Engineer: How does a nanobody grip a surface that mixes aromatic rings with acidic side chains and exposed backbone, where both nonpolar contact and hydrogen bonding need satisfying?

The target is the hemocin immunity protein from Pasteurellaceae: MGVIGPHEGKELDLMLRGLKNLALFYTDYNIPDGFIPYLESGFFKVKKIRINISNKNFFYYYIIYKQKHKRKAKKLSLLLEKSKNCFNSNYERKIGKLLGYSKDDIEFYIETCIYNTINLIP

The starting nanobody is: QVQLVESGGGMVQPGGSLRLSCAASGFLFSLSVMSWVRRAPGKGPEWVSTIIPGNGDTNYADSVKGRFTISRDNAKNTLYLQMNSLKPEDTALYYCAAFPRGNYRQHWGQGTQVTVSS

Computed backbone of the complex, before any changes:
Amino acid sequence: MGVIGPHEGKELDLMLRGLKNLALFYTDYNIPDGFIPYLESGFFKVKKIRINISNKNFFYYYIIYKQKHKRKAKKLSLLLEKSKNCFNSNYERKIGKLLGYSKDDIEFYIETCIYNTINLIP
Amino acid sequence: QVQLVESGGGMVQPGGSLRLSCAASGFLFSLSVMSWVRRAPGKGPEWVSTIIPGNGDTNYADSVKGRFTISRDNAKNTLYLQMNSLKPEDTALYYCAAFPRGNYRQHWGQGTQVTVSS
């Protein structure tokens, strides 16, 4: 069974352990401070992507990756652009796979977002 | 920082109407799936309605179909729930929830109380 937020707070550790190839952050949910030494050393790279919503509204995505996964980071950036004005289950599955989520977590996220699967209220 | 602030709750007679609002900030509202969830006294959370980004497709729990309407205004970063033909069983704390892409995280508001009684 899938869960909501399975990588929250763990992104750095999962990437260091090789269990996650890409991490995604964005304006207002910025890159955690623990990444800073690895970005400064060049162990991780960042791809910053501006997404324009309208003439007045935009935001940034930040894709964190190791150099050997640069092609996957590029693929993720293209999927994020294609999905900027929609919620397409096929795109969300591809995005989830690139970010290292399990099939169960991906399907649970999609079901929670679209239909009727709700996790506990805080 | 992410904020979701619900308003518009109150007391109303059976058969009455209320419109809930959820003011959103600090995240990608127009790209997020948004939902209403309610918690009745002594009960667990119950999903009410969802609206997806883009085409704006909506879905509703069977218990509210035909009576409630979810909508959004991306220019104002505001989510709405129009509640008509209210019943005592609709009495609950109503939360808005957001599911931004990419981190699989849910964000929740503090809730607004709706009380339907004679």
């Amino acid at each position: 069974m899938g869960v909501i937020g399975p990588h929250e707070g763990k992104e750095l550790d999962l990437m260091l352990r090789g269990l996650k190839n890409l991490a995604l952050f964005y304006t207002d949910y910025n890159i955690p401070d623990g990444f800073i030494p690895y970005l400064e050393s060049g162990f991780f790279k960042v791809k910053k992507i501006r997404i324009n919503i309208s003439n007045k509204n935009f935001f940034y995505y930040y894709i964190i990756y190791k150099q050997k996964h640069k092609r996957k980071a590029k693929k993720l950036s293209l999927l994020l652009e294609k999905s900027k004005n929609c919620f397409n289950s096929n795109y969300e599955r591809k995005i989830g796979k690139l970010l290292g989520y399990s099939k169960d977590d991906i399907e649970f996220y999609i079901e929670t977002c679209i239909y009727n699967t709700i996790n506990l209220i805080p | 920082q992410v904020q979701l602030v619900e308003s518009g709750g109150g007391m109303v007679q059976p058969g009455g109407s209320l419109r809930l609002s959820c003011a959103a900030s600090g995240f990608l509202f127009s790209l997020s799936v948004m939902s209403w969830v309610r918690r009745a006294p002594g009960k667990g959370p119950e999903w009410v309605s969802t609206i997806i980004p883009g085409n704006g497709d909506t879905n509703y729990a069977d218990s509210v179909k035909g009576r409630f309407t979810i909508s959004r205004d991306n220019a104002k970063n505001t989510l709405y729930l129009q509640m008509n033909s209210l019943k005592p069983e609709d009495t609950a704390l109503y939360y808005c929830a957001a599911f931004p892409r990419g981190n699989y995280r849910q964000h929740w508001g503090q809730g607004t109380q709706v009380t339907v009684s004679s």

Analyst: All structures and outcomes here are computed predictions about the interface, not measurements. Numbering is sequential along each chain, without an antibody scheme. Initially, the binder's CDR3 sets Y104 among target P6, Y101, D105, I106 and Y109, while its R101 and R105 form salt bridges with target E92 and E8. Each step builds on the best design so far, the reference.

Engineer: With P to Y at position 53 and G to A at position 102, does the binder hold on as well as before?

Analyst: Yes, about as well, in the prediction. In CDR2, Y53 meets target F87 and hydrogen-bonds to E92, while the backbone of CDR3's A102 bonds to target Y109. Binder R101 loses contacts with target C86 and E92, perhaps offsetting this. Neither change is kept.

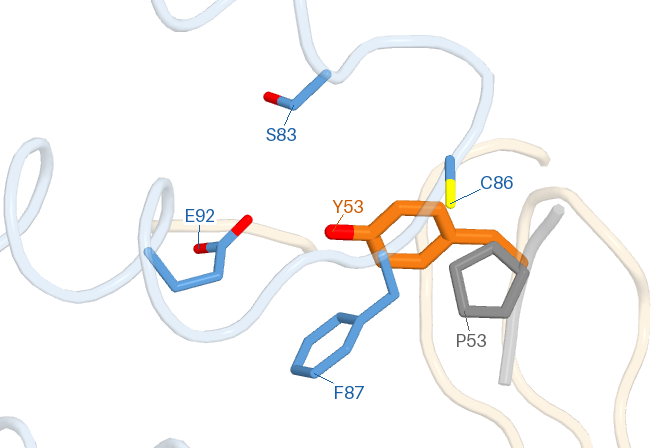
P to Y at position 53 near target F87 and E92, with the old side chain gray, the new orange and target residues blue. These views use one predicted model apiece and draw its polar contacts as dashes; the text follows the consensus of the predictions, so the two can differ.

Engineer: What follows from N to I at position 59?

Analyst: Probably no change in engagement. This CDR2 asparagine has no steady partner, and isoleucine only grazes target I114 and Y115, apparently burying too little to matter. The reference stays.

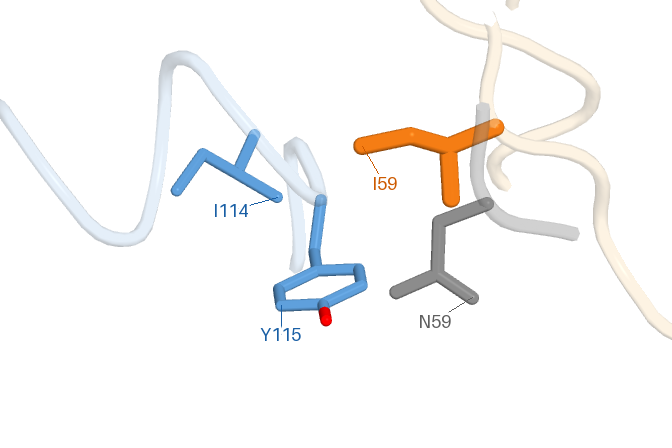
N to I at position 59, beside target I114 and Y115.

Engineer: Rate N to D at position 103 with Q to H at position 106: helps, hurts, or neutral?

Analyst: Neutral, as modelled. Both CDR3 positions keep their main roles: D103 hydrogen-bonds to target Y26, though contact with Y29 goes, and H106 rests on target I4. Neither is retained.

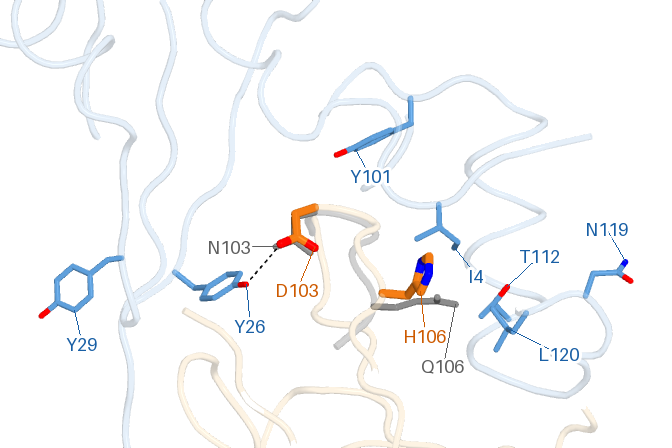
Q to H at position 106 and N to D at position 103, with target I4, Y26 and Y29.

Engineer: Can P to E at position 100 be regarded as beneficial?

Analyst: Yes, it is predicted to be beneficial. Either CDR3 residue only brushes target Y26 and Y109, so local contacts don't explain it. Removing proline may let the loops settle differently, since binder N55 gains a backbone hydrogen bond with target N85. E100 joins the reference.

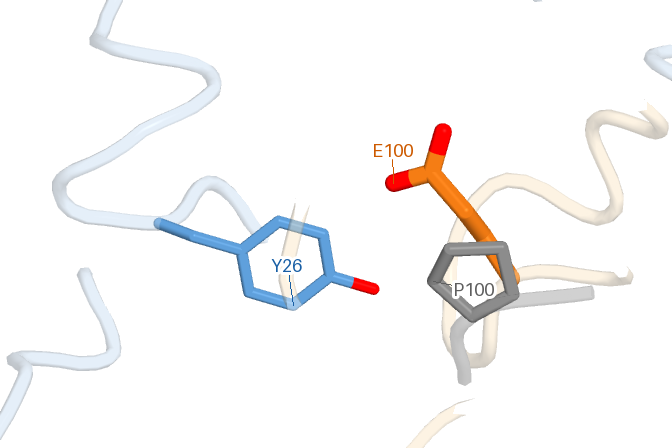
P to E at position 100, beside target Y26.

Engineer: Take V to T at position 33, N to D at position 55 and G to A at position 102. Does it hold on as well?

Analyst: Yes, and even better, by prediction. CDR1's T33 keeps target C113 but loses F87, D55 gives up the bond to target N85, and A102 preserves a backbone bond to target Y101. Framework W47 gains target I118. These contacts offer no clear explanation, and all three changes carry forward.

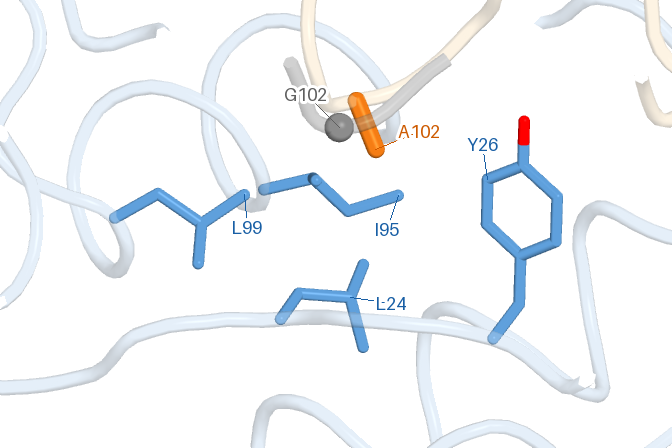
G to A at position 102, among target L24, Y26, I95 and L99.

Engineer: Predict the consequence of S to K at position 30 with L to I at position 31.

Analyst: Probably weaker engagement. In CDR1, K30 adds contacts with target F59 and the F58 backbone, while I31 trades target K84 for Y26. Binder R101 loses contacts with target C86 and E92, which may outweigh the additions. Both are dropped.

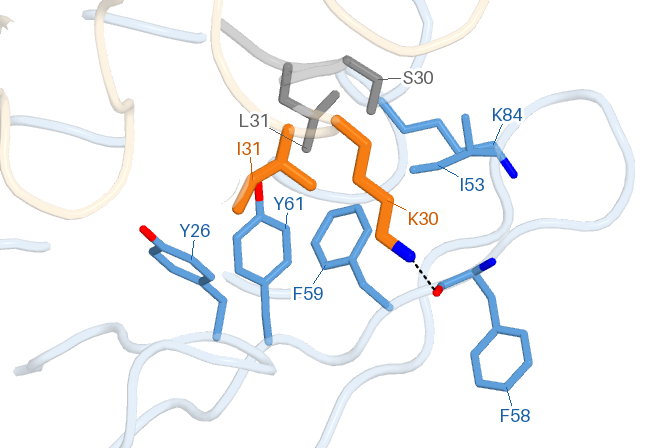
L to I at position 31 and S to K at position 30, with target Y26, F58, F59 and K84.

Engineer: How do you rate F to L at position 99 with R to P at position 105?

Analyst: The pair is predicted to hurt badly, and is discarded. No reliable bound structure emerges, so the new contacts are unknown. In the reference, F99 lies against target Y109 and T112, and R105 pairs with target E8. Proline cannot supply that charge and may distort CDR3.

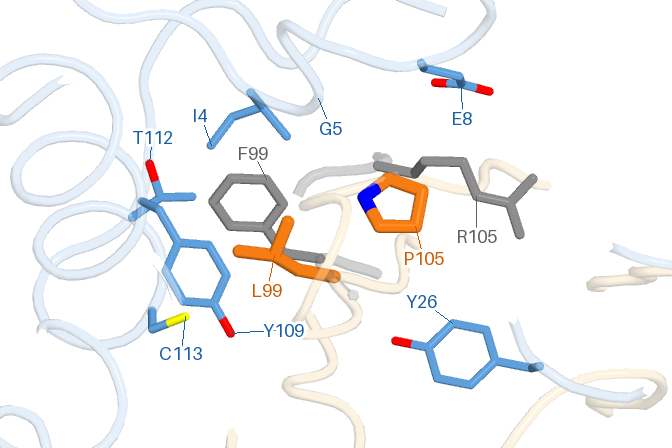
F to L at position 99 and R to P at position 105, with target E8, Y109 and T112.

Engineer: Is it beneficial to combine F to L at position 27, D to G at position 55, N to D at position 103 and R to N at position 105?

Analyst: No, it is computed to be strongly detrimental. Binder positions 27 and 55 lose only faint contacts. N105 hydrogen-bonds to target E8 but lacks arginine's salt bridge and contacts with target Y26 and Y29. A more negative CDR3 may suit this acidic neighbourhood poorly. None is kept.

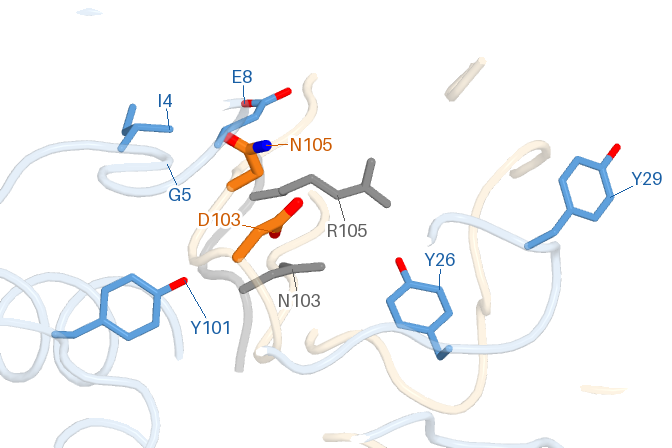
R to N at position 105 and N to D at position 103, with target E8, Y26 and Y29.

Engineer: With L to R at position 31, I to N at position 52, D to N at position 55 and R to H at position 101, does it hold as well?

Analyst: Yes, and the modelled hold is better. R31 still lies against target F59 and K84, adding hydrogen bonds to Y61 and S83. N52 keeps target F87, and N55 regains its bond to target N85. H101 exchanges the salt bridge with target E92 for hydrogen bonds to Y26 and Y61. All four enter the reference and share the credit.

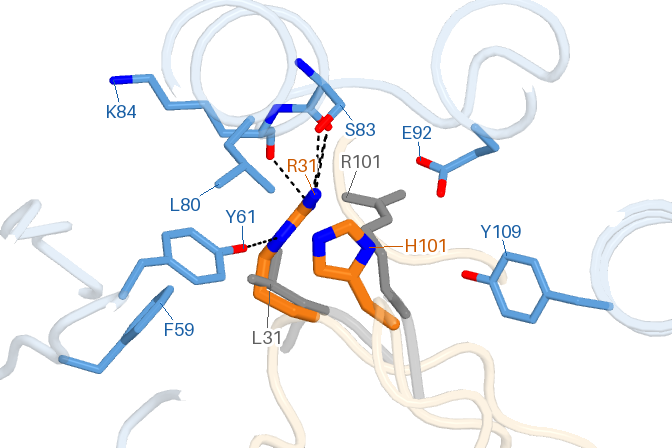
R to H at position 101 and L to R at position 31, with target Y61, S83 and E92.

Engineer: What do you expect from S to Q at position 30, T to S at position 33, F to Y at position 99 and E to R at position 100?

Analyst: Probably much weaker engagement, with no trustworthy placement of the binder. In the reference, E100 now hydrogen-bonds to target Y26, and F99 sits against target F108, Y109 and T112. Reversing a charge or burying a hydroxyl could disturb these, but the cause is unresolved. The reference stands.

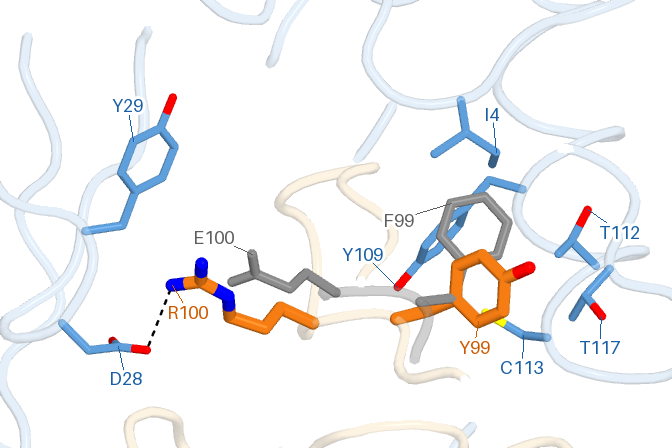
F to Y at position 99 and E to R at position 100, with target Y29, Y109 and T112.

Engineer: Rate G to R at position 26 with F to N at position 27.

Analyst: It hurts greatly, in the prediction. Both CDR1 positions previously just skim target D28. Now R26 bonds to it through backbone, and N27 meets target Y26 and F59, while binder L28 loses both rings. Asparagine is plausibly a poorer cover for them than leucine. Neither change stays.

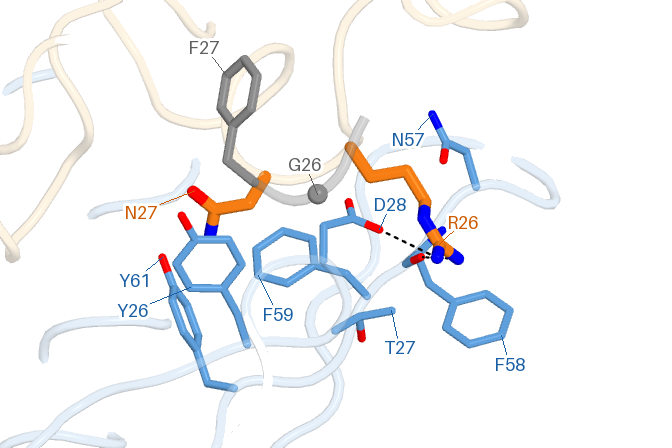
F to N at position 27 and G to R at position 26 near target Y26, D28 and F59, with the old binder overlaid on the new pose.

Engineer: Can S to V at position 30 with D to N at position 57 be considered beneficial?

Analyst: Yes, a benefit is predicted. V30 nestles against target I53 and F59, which serine hardly reaches, suggesting a better nonpolar fit. Binder position 57 has no steady contact either way, though removing its charge could contribute. Both carry forward.

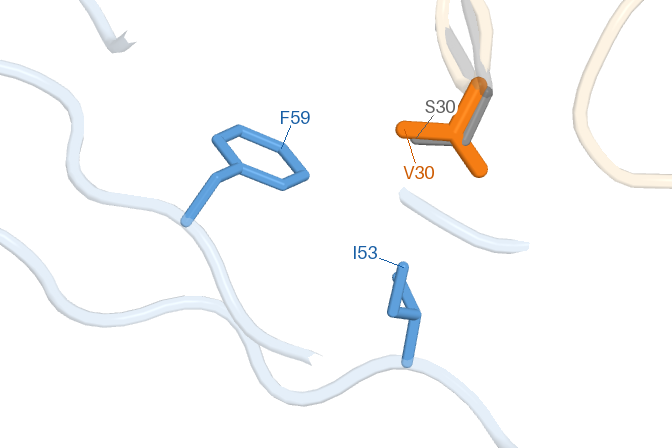
S to V at position 30, beside target I53 and F59.

Engineer: After R to L at position 31, does it hold on as well?

Analyst: No, it is expected to hold less well. Leucine keeps target F59 and K84 but loses arginine's hydrogen bonds to the target backbone at S83 and K84. This lone change suggests that the polar tip matters. R31 stays.

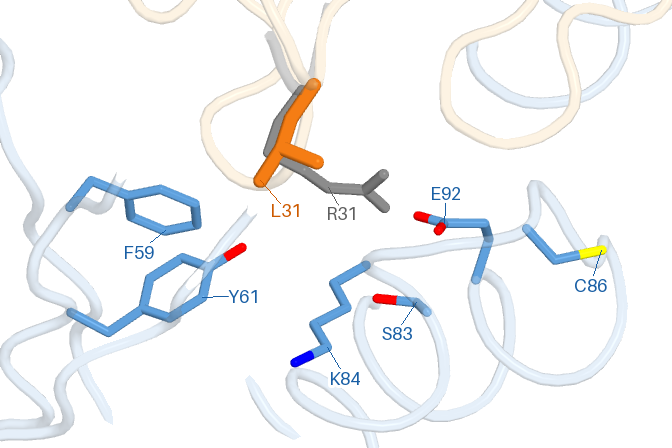
R to L at position 31, with target F59, S83 and K84.

Engineer: Predict the effect of R to L at position 31, A to S at position 102, N to D at position 103 and R to Q at position 105.

Analyst: Probably far weaker engagement. L31 again forfeits its hydrogen bonds, S102 loses the bond to target Y101, and D103 the one to target Y26. Q105 hydrogen-bonds to target E8 but cannot pair charges. These losses may add up, and none of the changes is kept.

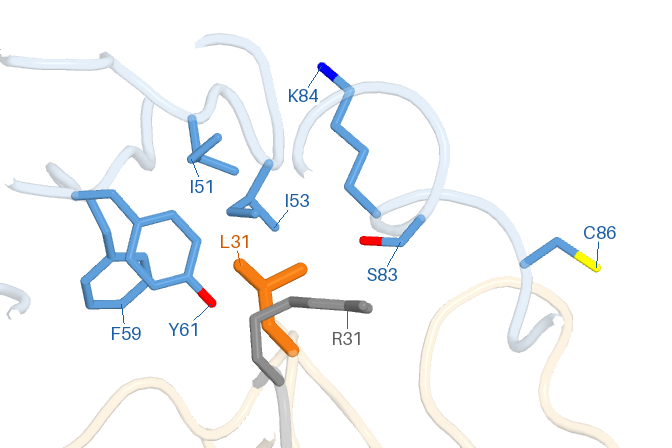
R to L at position 31, with target I51, Y61, S83 and K84.

Engineer: Does N to D at position 55 help, hurt, or neither?

Analyst: It is computed to be neutral. Both residues contact target C86 and bond backbone to backbone with N85, which may explain the tolerance. Aspartate's extra bond to the target's F87 backbone brings no evident gain. N55 remains.

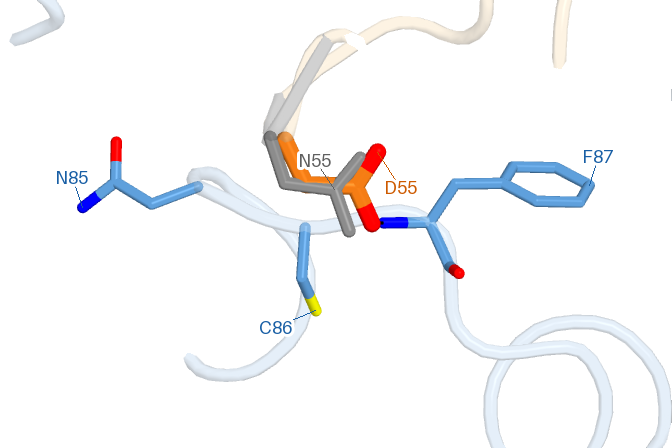
N to D at position 55, beside target N85, C86 and F87.

Engineer: Is F to S at position 99 with Y to N at position 104 beneficial?

Analyst: No, it is predicted to be highly detrimental. S99 loses target T112, and N104 retains only target Y101 from tyrosine's broad pocket. The binder shifts, shedding CDR1 and CDR2 contacts, so the rings together seem to anchor it. Both rings stay.

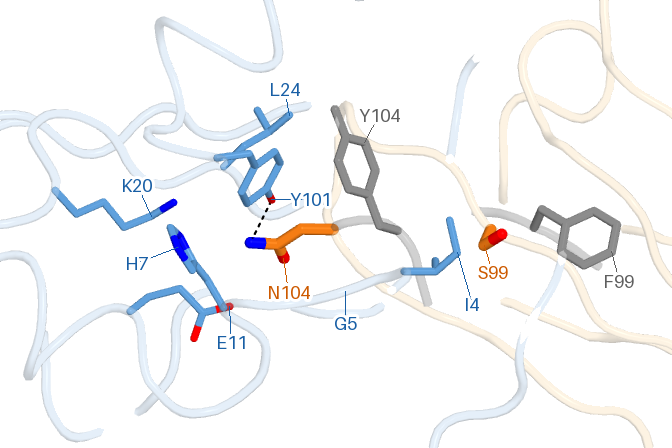
Y to N at position 104 and F to S at position 99, with target I4, G5 and Y101.

Engineer: With H to K at position 101, A to S at position 102 and N to D at position 103, does it hold as well?

Analyst: No, the predicted hold is far poorer, with no dependable bound arrangement. In the reference, this stretch hydrogen-bonds to target Y26, Y61, E92 and Y101. Flexible lysine may not reproduce histidine's geometry, but no single change can be blamed. All are dropped.

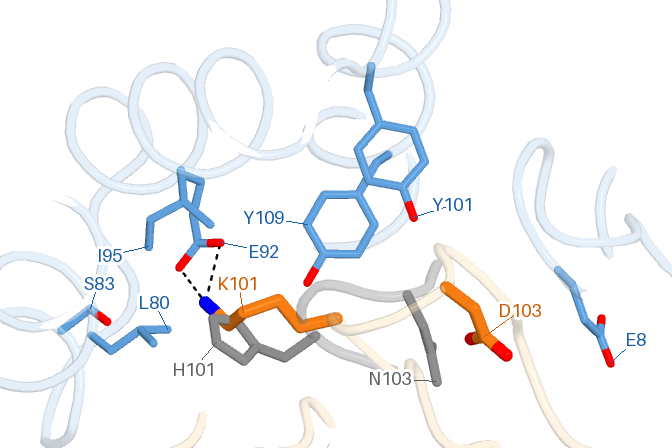
H to K at position 101 and N to D at position 103, with target S83, E92 and Y101.

Engineer: Which design comes out best overall?

Analyst: The one carrying V30, R31, T33, N52, N57, E100, H101 and A102. It is predicted to engage far better than the start, with a confidently modelled interface: QVQLVESGGGMVQPGGSLRLSCAASGFLFVRSTMSWVRRAPGKGPEWVSTINPGNGNTNYADSVKGRFTISRDNAKNTLYLQMNSLKPEDTALYYCAAFEHANYRQHWGQGTQVTVSS

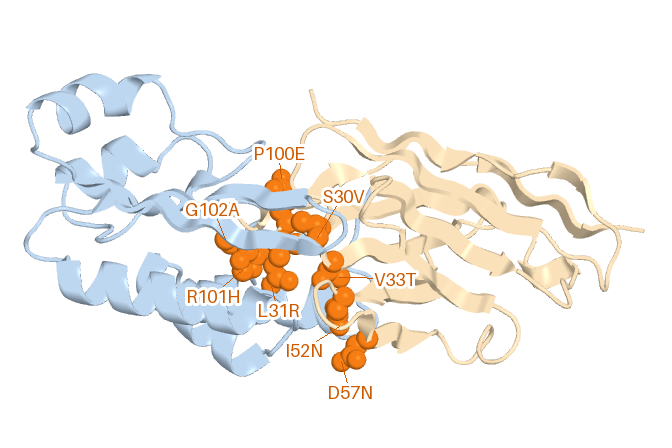
The final complex, with the target pale blue, the binder pale orange and side chains that differ from the start as orange spheres.

Engineer: What does this target want from a binder?

Analyst: The predictions favor a CDR3 with aromatic anchors, F99 against target T112 and Y104 in the pocket around target Y101, plus a positive R105 facing target E8. Between them, polar E100, H101 and N103 hydrogen-bond to target Y26. In CDR1, they favor nonpolar L28 and V30 over target F59, and a long hydrogen-bond donor, R31, reaching the target backbone at S83 and K84. CDR2 is more tolerant, accepting asparagine or aspartate at 55.

They disfavor shrinking both anchors, removing the charge at 105, displacing L28 and returning to leucine at 31. Only that last warning rests on an isolated change; the others are inferred from combinations.